# Fitting a helical minibinder to an AraC/XylS-type domain

A phenylalanine at the start of a target helix is the landmark of this site, and it forms a hydrophobic patch with neighbouring aromatic and aliphatic residues. The target is an HTH araC/xylS-type domain-containing protein from Ktedonobacterales, and its partner is a 68-residue minibinder. All structures and outcomes here are predicted by a model, and none has been tested experimentally.

Target sequence: MVGWHPSPSIEGADQPCTFTRLFHQTTGESPHQFVLRQRIEHAQRLLKESDLPLISIALESGFASQSHLTQVFKRYLGLTPRIYRQAHSI

Starting binder: MSRLARRLRRRARRALDEVDRRAPSRRRARALRRQVERFVRELLSWEGSFRPAEIFALFDIFVRKLLQ

In silico complex, binder last:
């Protein structure tokens, strides 16, 4: 990797902690992957079942912002929360 | 002890009872109990990183997979 190397300021991210290692060994995924998936599933339910604004859905689902929800949602589902709602709302 | 810690330990007691019922041997039961107890300690150290509901979901899936 040209010009890049891990920095000491990310030691926690590079070092396996007992919790992260044990969870991954047992379940096959990281705790963060599991939690983000749960948050996206919760957001999907709110998008289908409510008229809540996207910012409220983001915060209620545990995302720091509407932008954060949108970035993660697109990564997991391939479309934005707004488009998802249009396609799935009742 | 925090409210989260009390609730998680209550869940853990139920899981340990299930370990005792389902383990094929005393040696295996001891190993599973140690893993559950270790996971509880580590999960509580992450209390500020996840919401309480997420802590419980992490615990529940860990136990489910552990006992498969």

That phenylalanine is target Phe19, covered by Phe39, Glu42, Leu43 and Trp46 of the binder's helix 2. In the following loop, binder Phe50 meets target Pro31, His32 and Val35. Helix 3 crosses target Phe23 and Phe34, running from a salt bridge between binder Glu54 and target Arg39 to the target's Thr26 and Thr27. Each trial modifies the incumbent, the best design so far, and is compared with it.

## Helix 3 and its neighbours

In trial 1, binder Phe56 to Leu scores above the starting design and is carried forward. Neither side chain at this helix 3 position keeps hold of the target, so the effect is presumably indirect. The binder resettles, bringing its Trp46 to target Pro31 and its Phe62 to target Phe19, while its Ala57 leaves target Phe34.

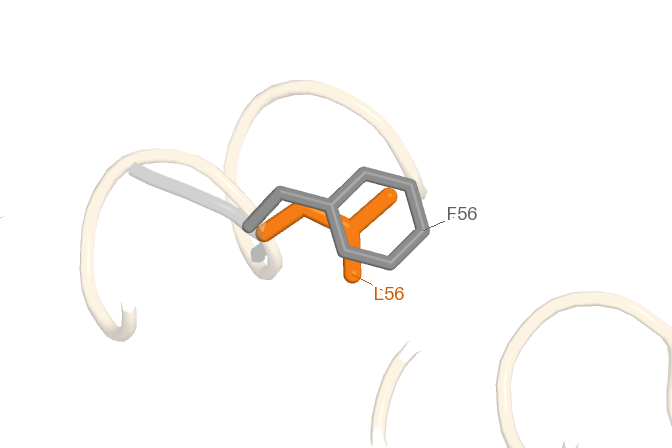
Phe56 to Leu, with the old binder laid onto the new pose, the old side chain gray and the new one orange; target residues, blue in close-ups, are too distant to be drawn here. Here and below, any dashes link polar atoms that lie close in one sampled model; the text follows the consensus of the predictions, so the two can differ.

Trial 2 combines binder Arg51 to Glu with Phe59 to Leu, and the result is expected to be a much weaker binder. Glutamate might seem a better neighbour for target Arg39, but it finds no stable partner, and the loop arginine's hydrogen bonds to the backbone of target Glu60 and Ser61 disappear. Those bonds may outweigh the charge repulsion, although the pose also shifts and position 59 loses a glancing contact with target Phe19.

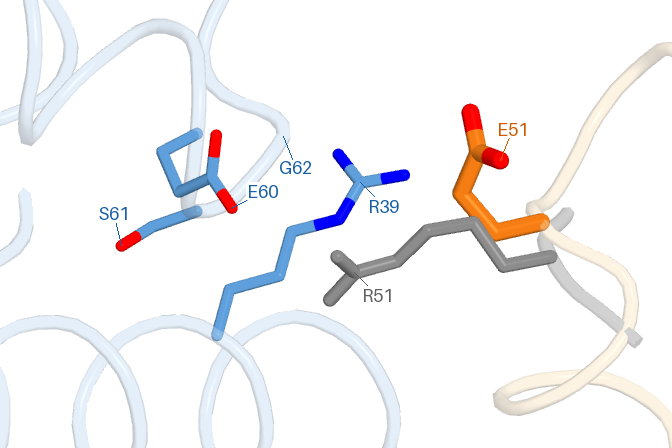
Arg51 to Glu, with target Arg39, Glu60, Ser61 and Gly62.

Binder Leu58 to Ile, trial 3, scores far below the incumbent. From helix 3, leucine reaches target Phe19, Phe23, Pro31, Phe34 and Val35 at the centre of the patch. Isoleucine misses Phe19 and Pro31, and the binder moves, losing a hydrogen bond from its Glu42 to the target backbone. With these neighbours, branching closer to the main chain seems to fit poorly.

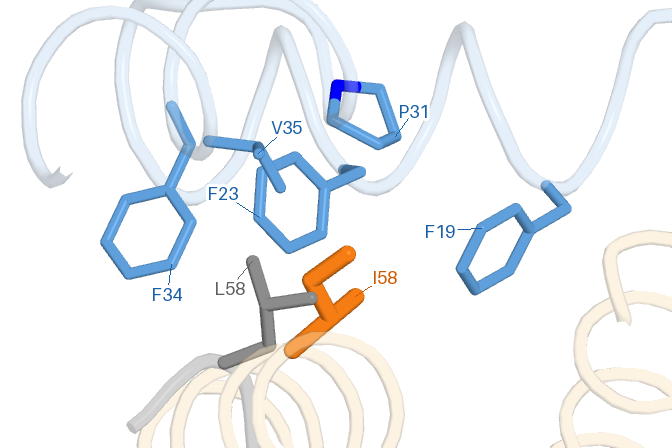
Leu58 to Ile among target Phe19, Phe23, Pro31, Phe34 and Val35.

Trial 4 makes binder Trp46 to Phe and Ile61 to His, and the model finds this design more likely to bind, so both are kept. The smaller ring on helix 2 retains target Phe19 but releases Trp4 and Pro31. On helix 3, histidine preserves the contacts with target Phe23 and Phe34, adds Thr27 and hydrogen-bonds to Glu29. A polar ring plausibly suits the border of a hydrophobic patch, but with paired substitutions and a changed pose, neither can take the credit.

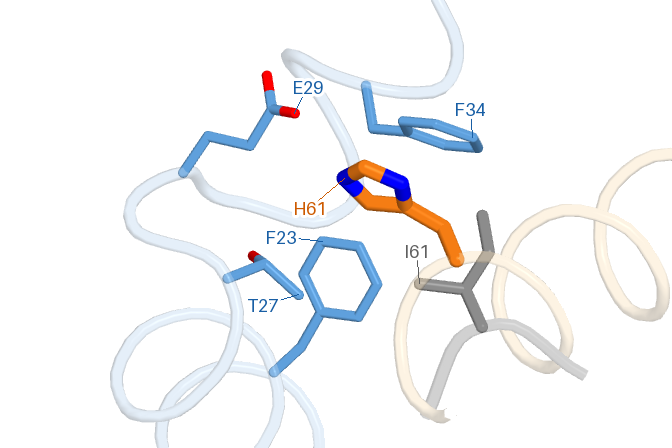
Ile61 to His, with target Phe23, Thr27, Glu29 and Phe34.

## The aromatic rings over the patch

Binder Gln35 to Glu and Phe50 to Arg, in trial 5, give a design far less likely to bind, by the model. The loop phenylalanine lies against target Phe19, Pro31, His32 and Val35, whereas arginine holds none of them in the altered pose. Position 35, on helix 2, only grazes the target either way, which makes the lost ring the likelier cause.

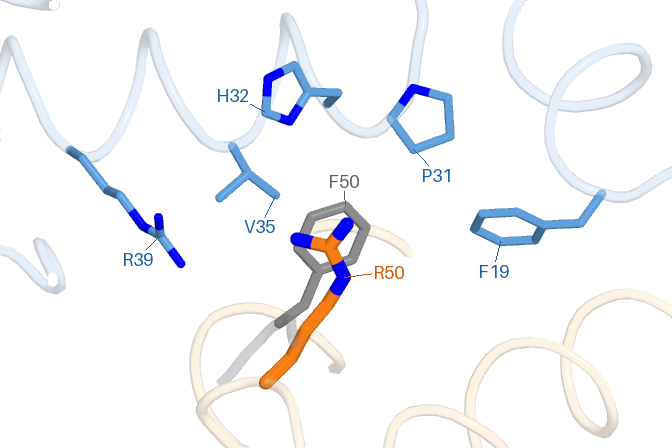
Phe50 to Arg, with target Phe19, Pro31, His32, Val35 and Arg39.

Trial 6 changes only binder Phe62 to Lys, and a much weaker binder is expected. The helix 3 ring covers target Leu22, Phe23 and Thr26. Lysine gains a hydrogen bond to Thr26 but loses Leu22, as do binder Arg38 and Phe39. The polar bond is apparently poor compensation for a broad nonpolar face.

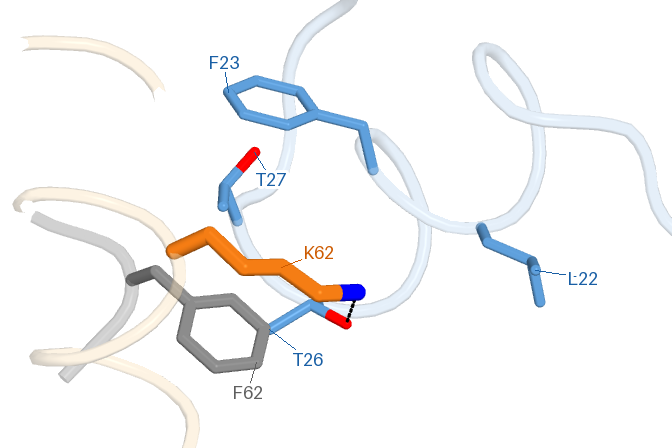
Phe62 to Lys beside target Leu22, Phe23, Thr26 and Thr27.

With binder Phe39 to Ala and Phe50 to Tyr, trial 7 scores above the incumbent and replaces it. Alanine on helix 2 still touches target Phe19 but gives up Leu22 and Phe23. Tyrosine keeps target Val35 and hydrogen-bonds to His32, while leaving Phe19 and Pro31. Nearby, binder Gln35 reaches target Leu22, binder Phe46 reaches target Pro31, and binder Arg38 bonds to the backbone of target Cys17. The gain could come from the new hydroxyl, from reduced bulk on helix 2, or from both.

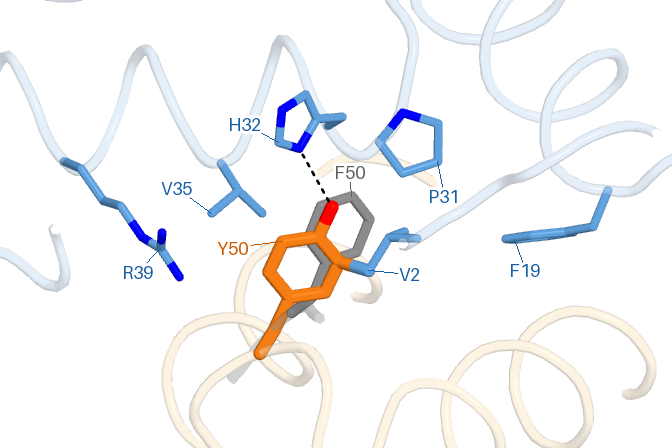
Phe50 to Tyr, with target residues including Pro31, His32 and Val35.

## Along helix 3

Trial 8, binder Glu54 to Thr with Leu58 to Ala, scores far below the new incumbent. Threonine stays against target Val35 but cannot form the salt bridge to Arg39, and alanine falls short of target Pro31 and Val35. The binder's loop also loses hydrogen bonds to target His32 and Ser61. Charge pairing and central packing suffer together, so their costs cannot be separated.

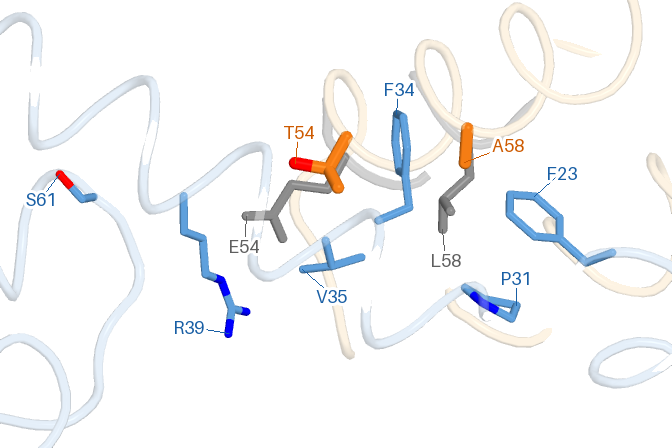
Leu58 to Ala and Glu54 to Thr, with target Phe23, Pro31, Phe34, Val35, Arg39 and Ser61.

Binder Lys65 to Arg scores about level with the incumbent in trial 9 and is not adopted. Near the end of helix 3, either long side chain lies along target Thr26 and Thr27. Arginine adds a hydrogen bond to the Thr27 backbone, to no evident benefit.

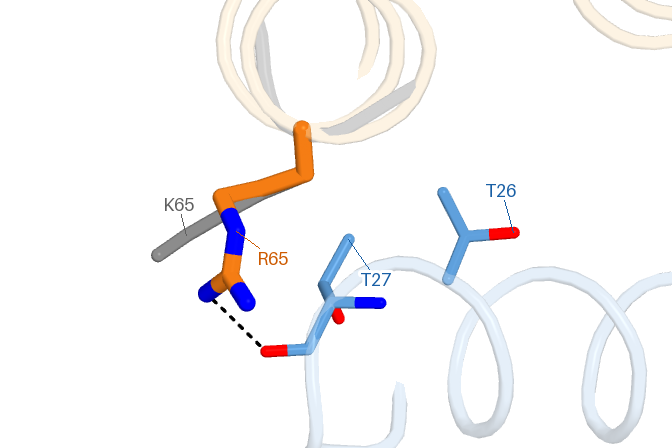
Lys65 to Arg beside target Thr26 and Thr27.

Trial 10 tests binder Glu54 to Asn alone, and the design is expected to be a weaker binder. Contact with target Val35 survives, but the salt bridge to Arg39 does not, and binder Arg51 loses its bond to the backbone of target Ser61. This suggests that the negative charge matters, perhaps partly by holding the adjacent loop in place.

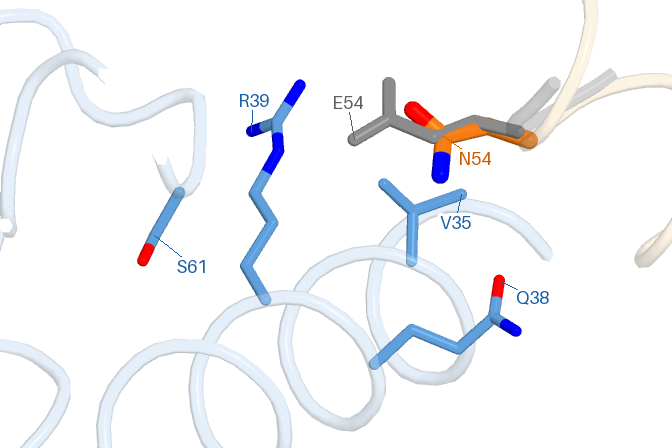
Glu54 to Asn, with target Val35, Gln38, Arg39 and Ser61.

## The loop and the polar rim

In trial 11, binder Tyr50 to Leu and Lys65 to Leu make binding less likely, by the model. Leu50 retains target Val35 but has no group to hydrogen-bond with His32, and binder Phe46 slips off target Pro31. Leu65 touches the same target threonines as lysine, so suspicion falls mainly on the loop substitution.

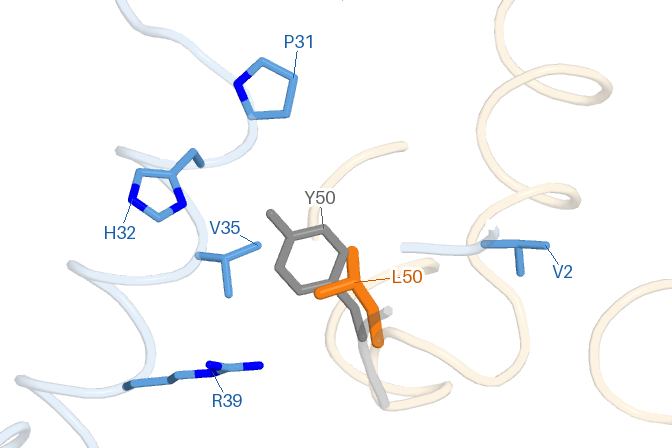
Tyr50 to Leu, with target residues including Pro31, His32 and Val35.

Binder Arg38 to Met, trial 12, leaves predicted binding essentially unchanged, and the incumbent stays. Methionine on helix 2 keeps target Phe19 while losing Leu22 and the backbone bond to Cys17. Binder His61 also parts from target Phe23 and Glu29. These interactions appear dispensable here.

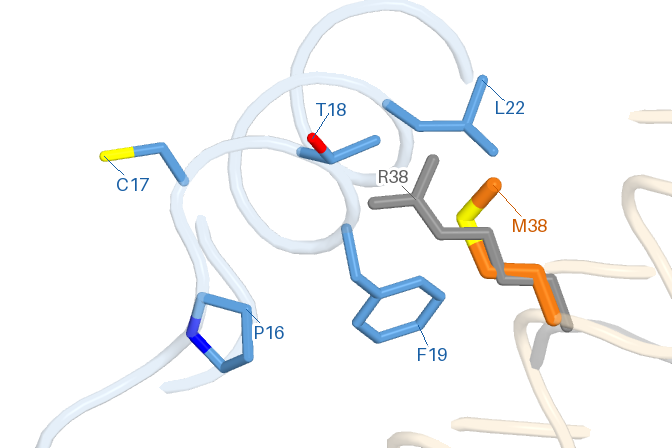
Arg38 to Met, with target Pro16, Cys17, Thr18, Phe19 and Leu22.

Trial 13 takes binder Tyr50 to Gly and Arg51 to Gly, and scores below the incumbent. The loop's hydrogen bonds to target His32, Glu60 and Ser61 vanish along with its contact with Val35, leaving only a brush against Arg39. Helix 2 loses contacts too. Glycine probably adds flexibility as well as removing the side chains that engage the target.

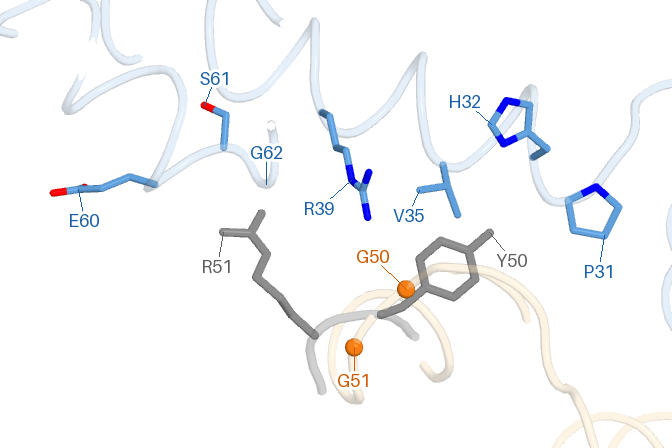
Tyr50 to Gly and Arg51 to Gly, with target residues including His32, Val35, Arg39, Glu60 and Ser61.

For trial 14, binder Glu54 to Phe joins Lys65 to Ala, and the model rates the design far less likely to bind. The ring touches target Val35, Gln38 and Arg39 but offers no countercharge, and the loop's bonds to target His32 and Ser61 give way, despite a new one to the backbone of target Leu59. Alanine still meets both target threonines, which points toward position 54 without isolating it.

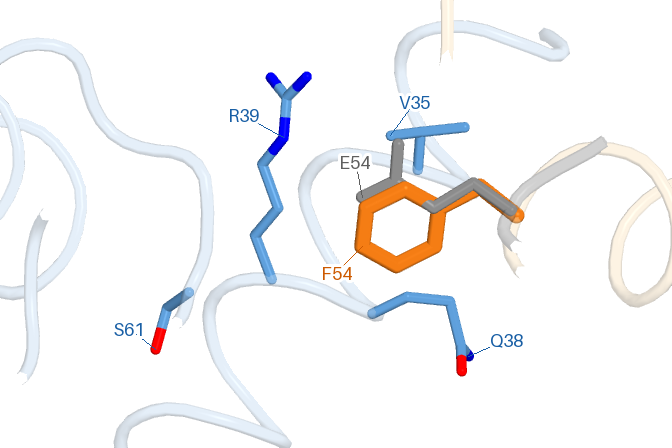
Glu54 to Phe beside target Val35, Gln38, Arg39 and Ser61.

## Helix 2 and the centre of the patch

Binder Glu42 to Ile and Phe46 to His, both on helix 2, are expected to give a weaker binder in trial 15. Isoleucine rests against target Phe19 as glutamate does. Histidine lets go of target Pro31, and binder Tyr50 loses its bond to target His32. The more polar ring may suit the proline poorly, though the isoleucine could contribute.

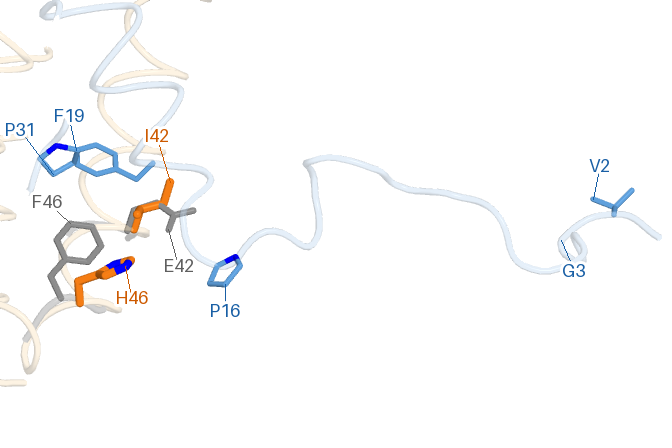
Glu42 to Ile and Phe46 to His, with target residues including Phe19 and Pro31.

Trial 16 pairs binder Arg38 to Leu with Phe46 to Trp and scores on a par with the incumbent, so neither is kept. Leucine holds only target Phe19, while tryptophan spans Phe19 and Pro31. There seems to be room for the larger ring, but no net advantage in this combination.

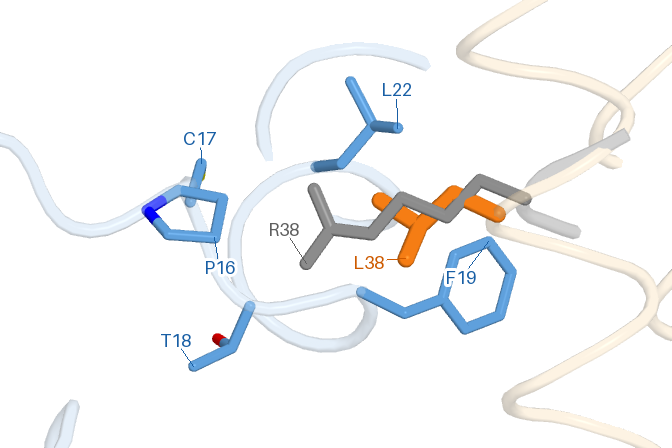
Arg38 to Leu, with target Pro16, Cys17, Thr18, Phe19 and Leu22.

In trial 17, binder Leu58 to Phe scores below the incumbent. The ring meets the same target residues as leucine: Phe23, Pro31, Phe34 and Val35. Its own contacts therefore do not explain the drop. Binder Tyr50 does lose its bond to target His32, so extra bulk at the centre may disturb the loop.

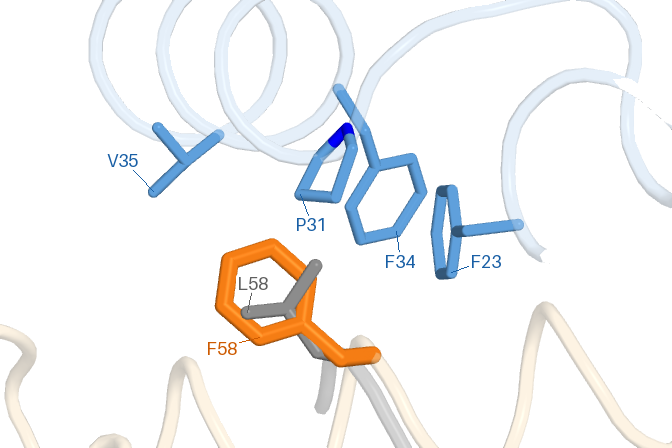
Leu58 to Phe among target Phe23, Pro31, Phe34 and Val35.

Binder Arg38 to Met with Phe46 to Tyr, trial 18, is about as likely to bind as the incumbent, by the model, and is set aside. Methionine again keeps just target Phe19, and tyrosine takes over the contact with target Pro31. Position 46 seems to accept a range of large aromatic side chains.

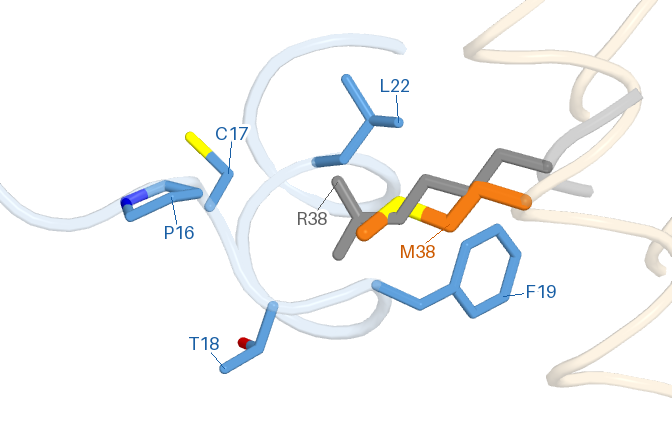
Arg38 to Met beside target Pro16, Cys17, Thr18, Phe19 and Leu22.

Trial 19 repeats binder Leu58 to Ile, which now scores about the same as the incumbent, and leucine stays. Isoleucine keeps all of leucine's partners, including target Pro31, and adds Phe19, while binder His61 loses target Phe23 and Glu29. The contrast with trial 3 suggests that the substitutions adopted since then let the interface accommodate a different branching pattern.

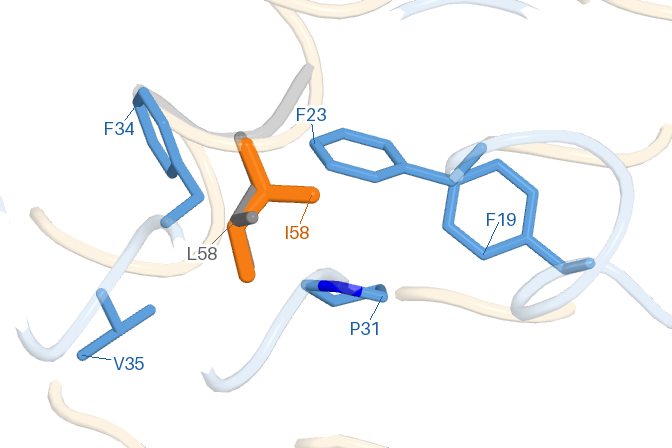
Leu58 to Ile, with target Phe19, Phe23, Pro31, Phe34 and Val35.

## The whole interface

The best design is the one from trial 7, carrying Phe39 to Ala, Trp46 to Phe, Phe50 to Tyr, Phe56 to Leu and Ile61 to His. It is expected to be a much stronger binder than the starting design, and its interface is predicted with confidence.

Final binder: MSRLARRLRRRARRALDEVDRRAPSRRRARALRRQVERAVRELLSFEGSYRPAEILALFDHFVRKLLQ

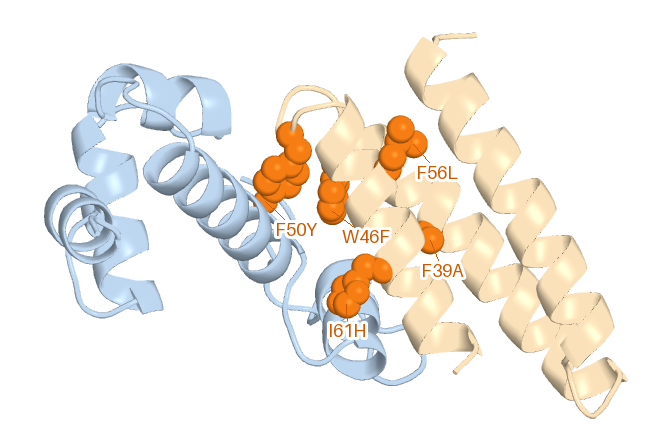
The final complex, with the target pale blue, the binder pale orange and the side chains that differ from the start as orange spheres.

The predictions favor a close-fitting hydrophobic centre. Binder position 58 does best with a medium aliphatic side chain against target Phe23, Pro31, Phe34 and Val35: leucine is dependable, isoleucine depends on its neighbours, and phenylalanine fares worse. Position 62 strongly prefers phenylalanine to lysine over target Leu22 and Phe23. On helix 2, a large aromatic at 46 suits target Pro31, and alanine suffices at 39, at least alongside Tyr50.

Around that centre, they favor Glu54 paired with target Arg39. With less certainty, because these positions change only in pairs, they also favor an aromatic at 50 beside target His32 and Val35, Arg51 bonding to the target backbone, and histidine at 61 against target Phe34. Binder position 38 tolerates methionine or leucine, and 65 takes lysine or arginine. The changes to avoid are those that put charge on the hydrophobic patch, remove the acid at 54, or strip the loop of its ring and arginine.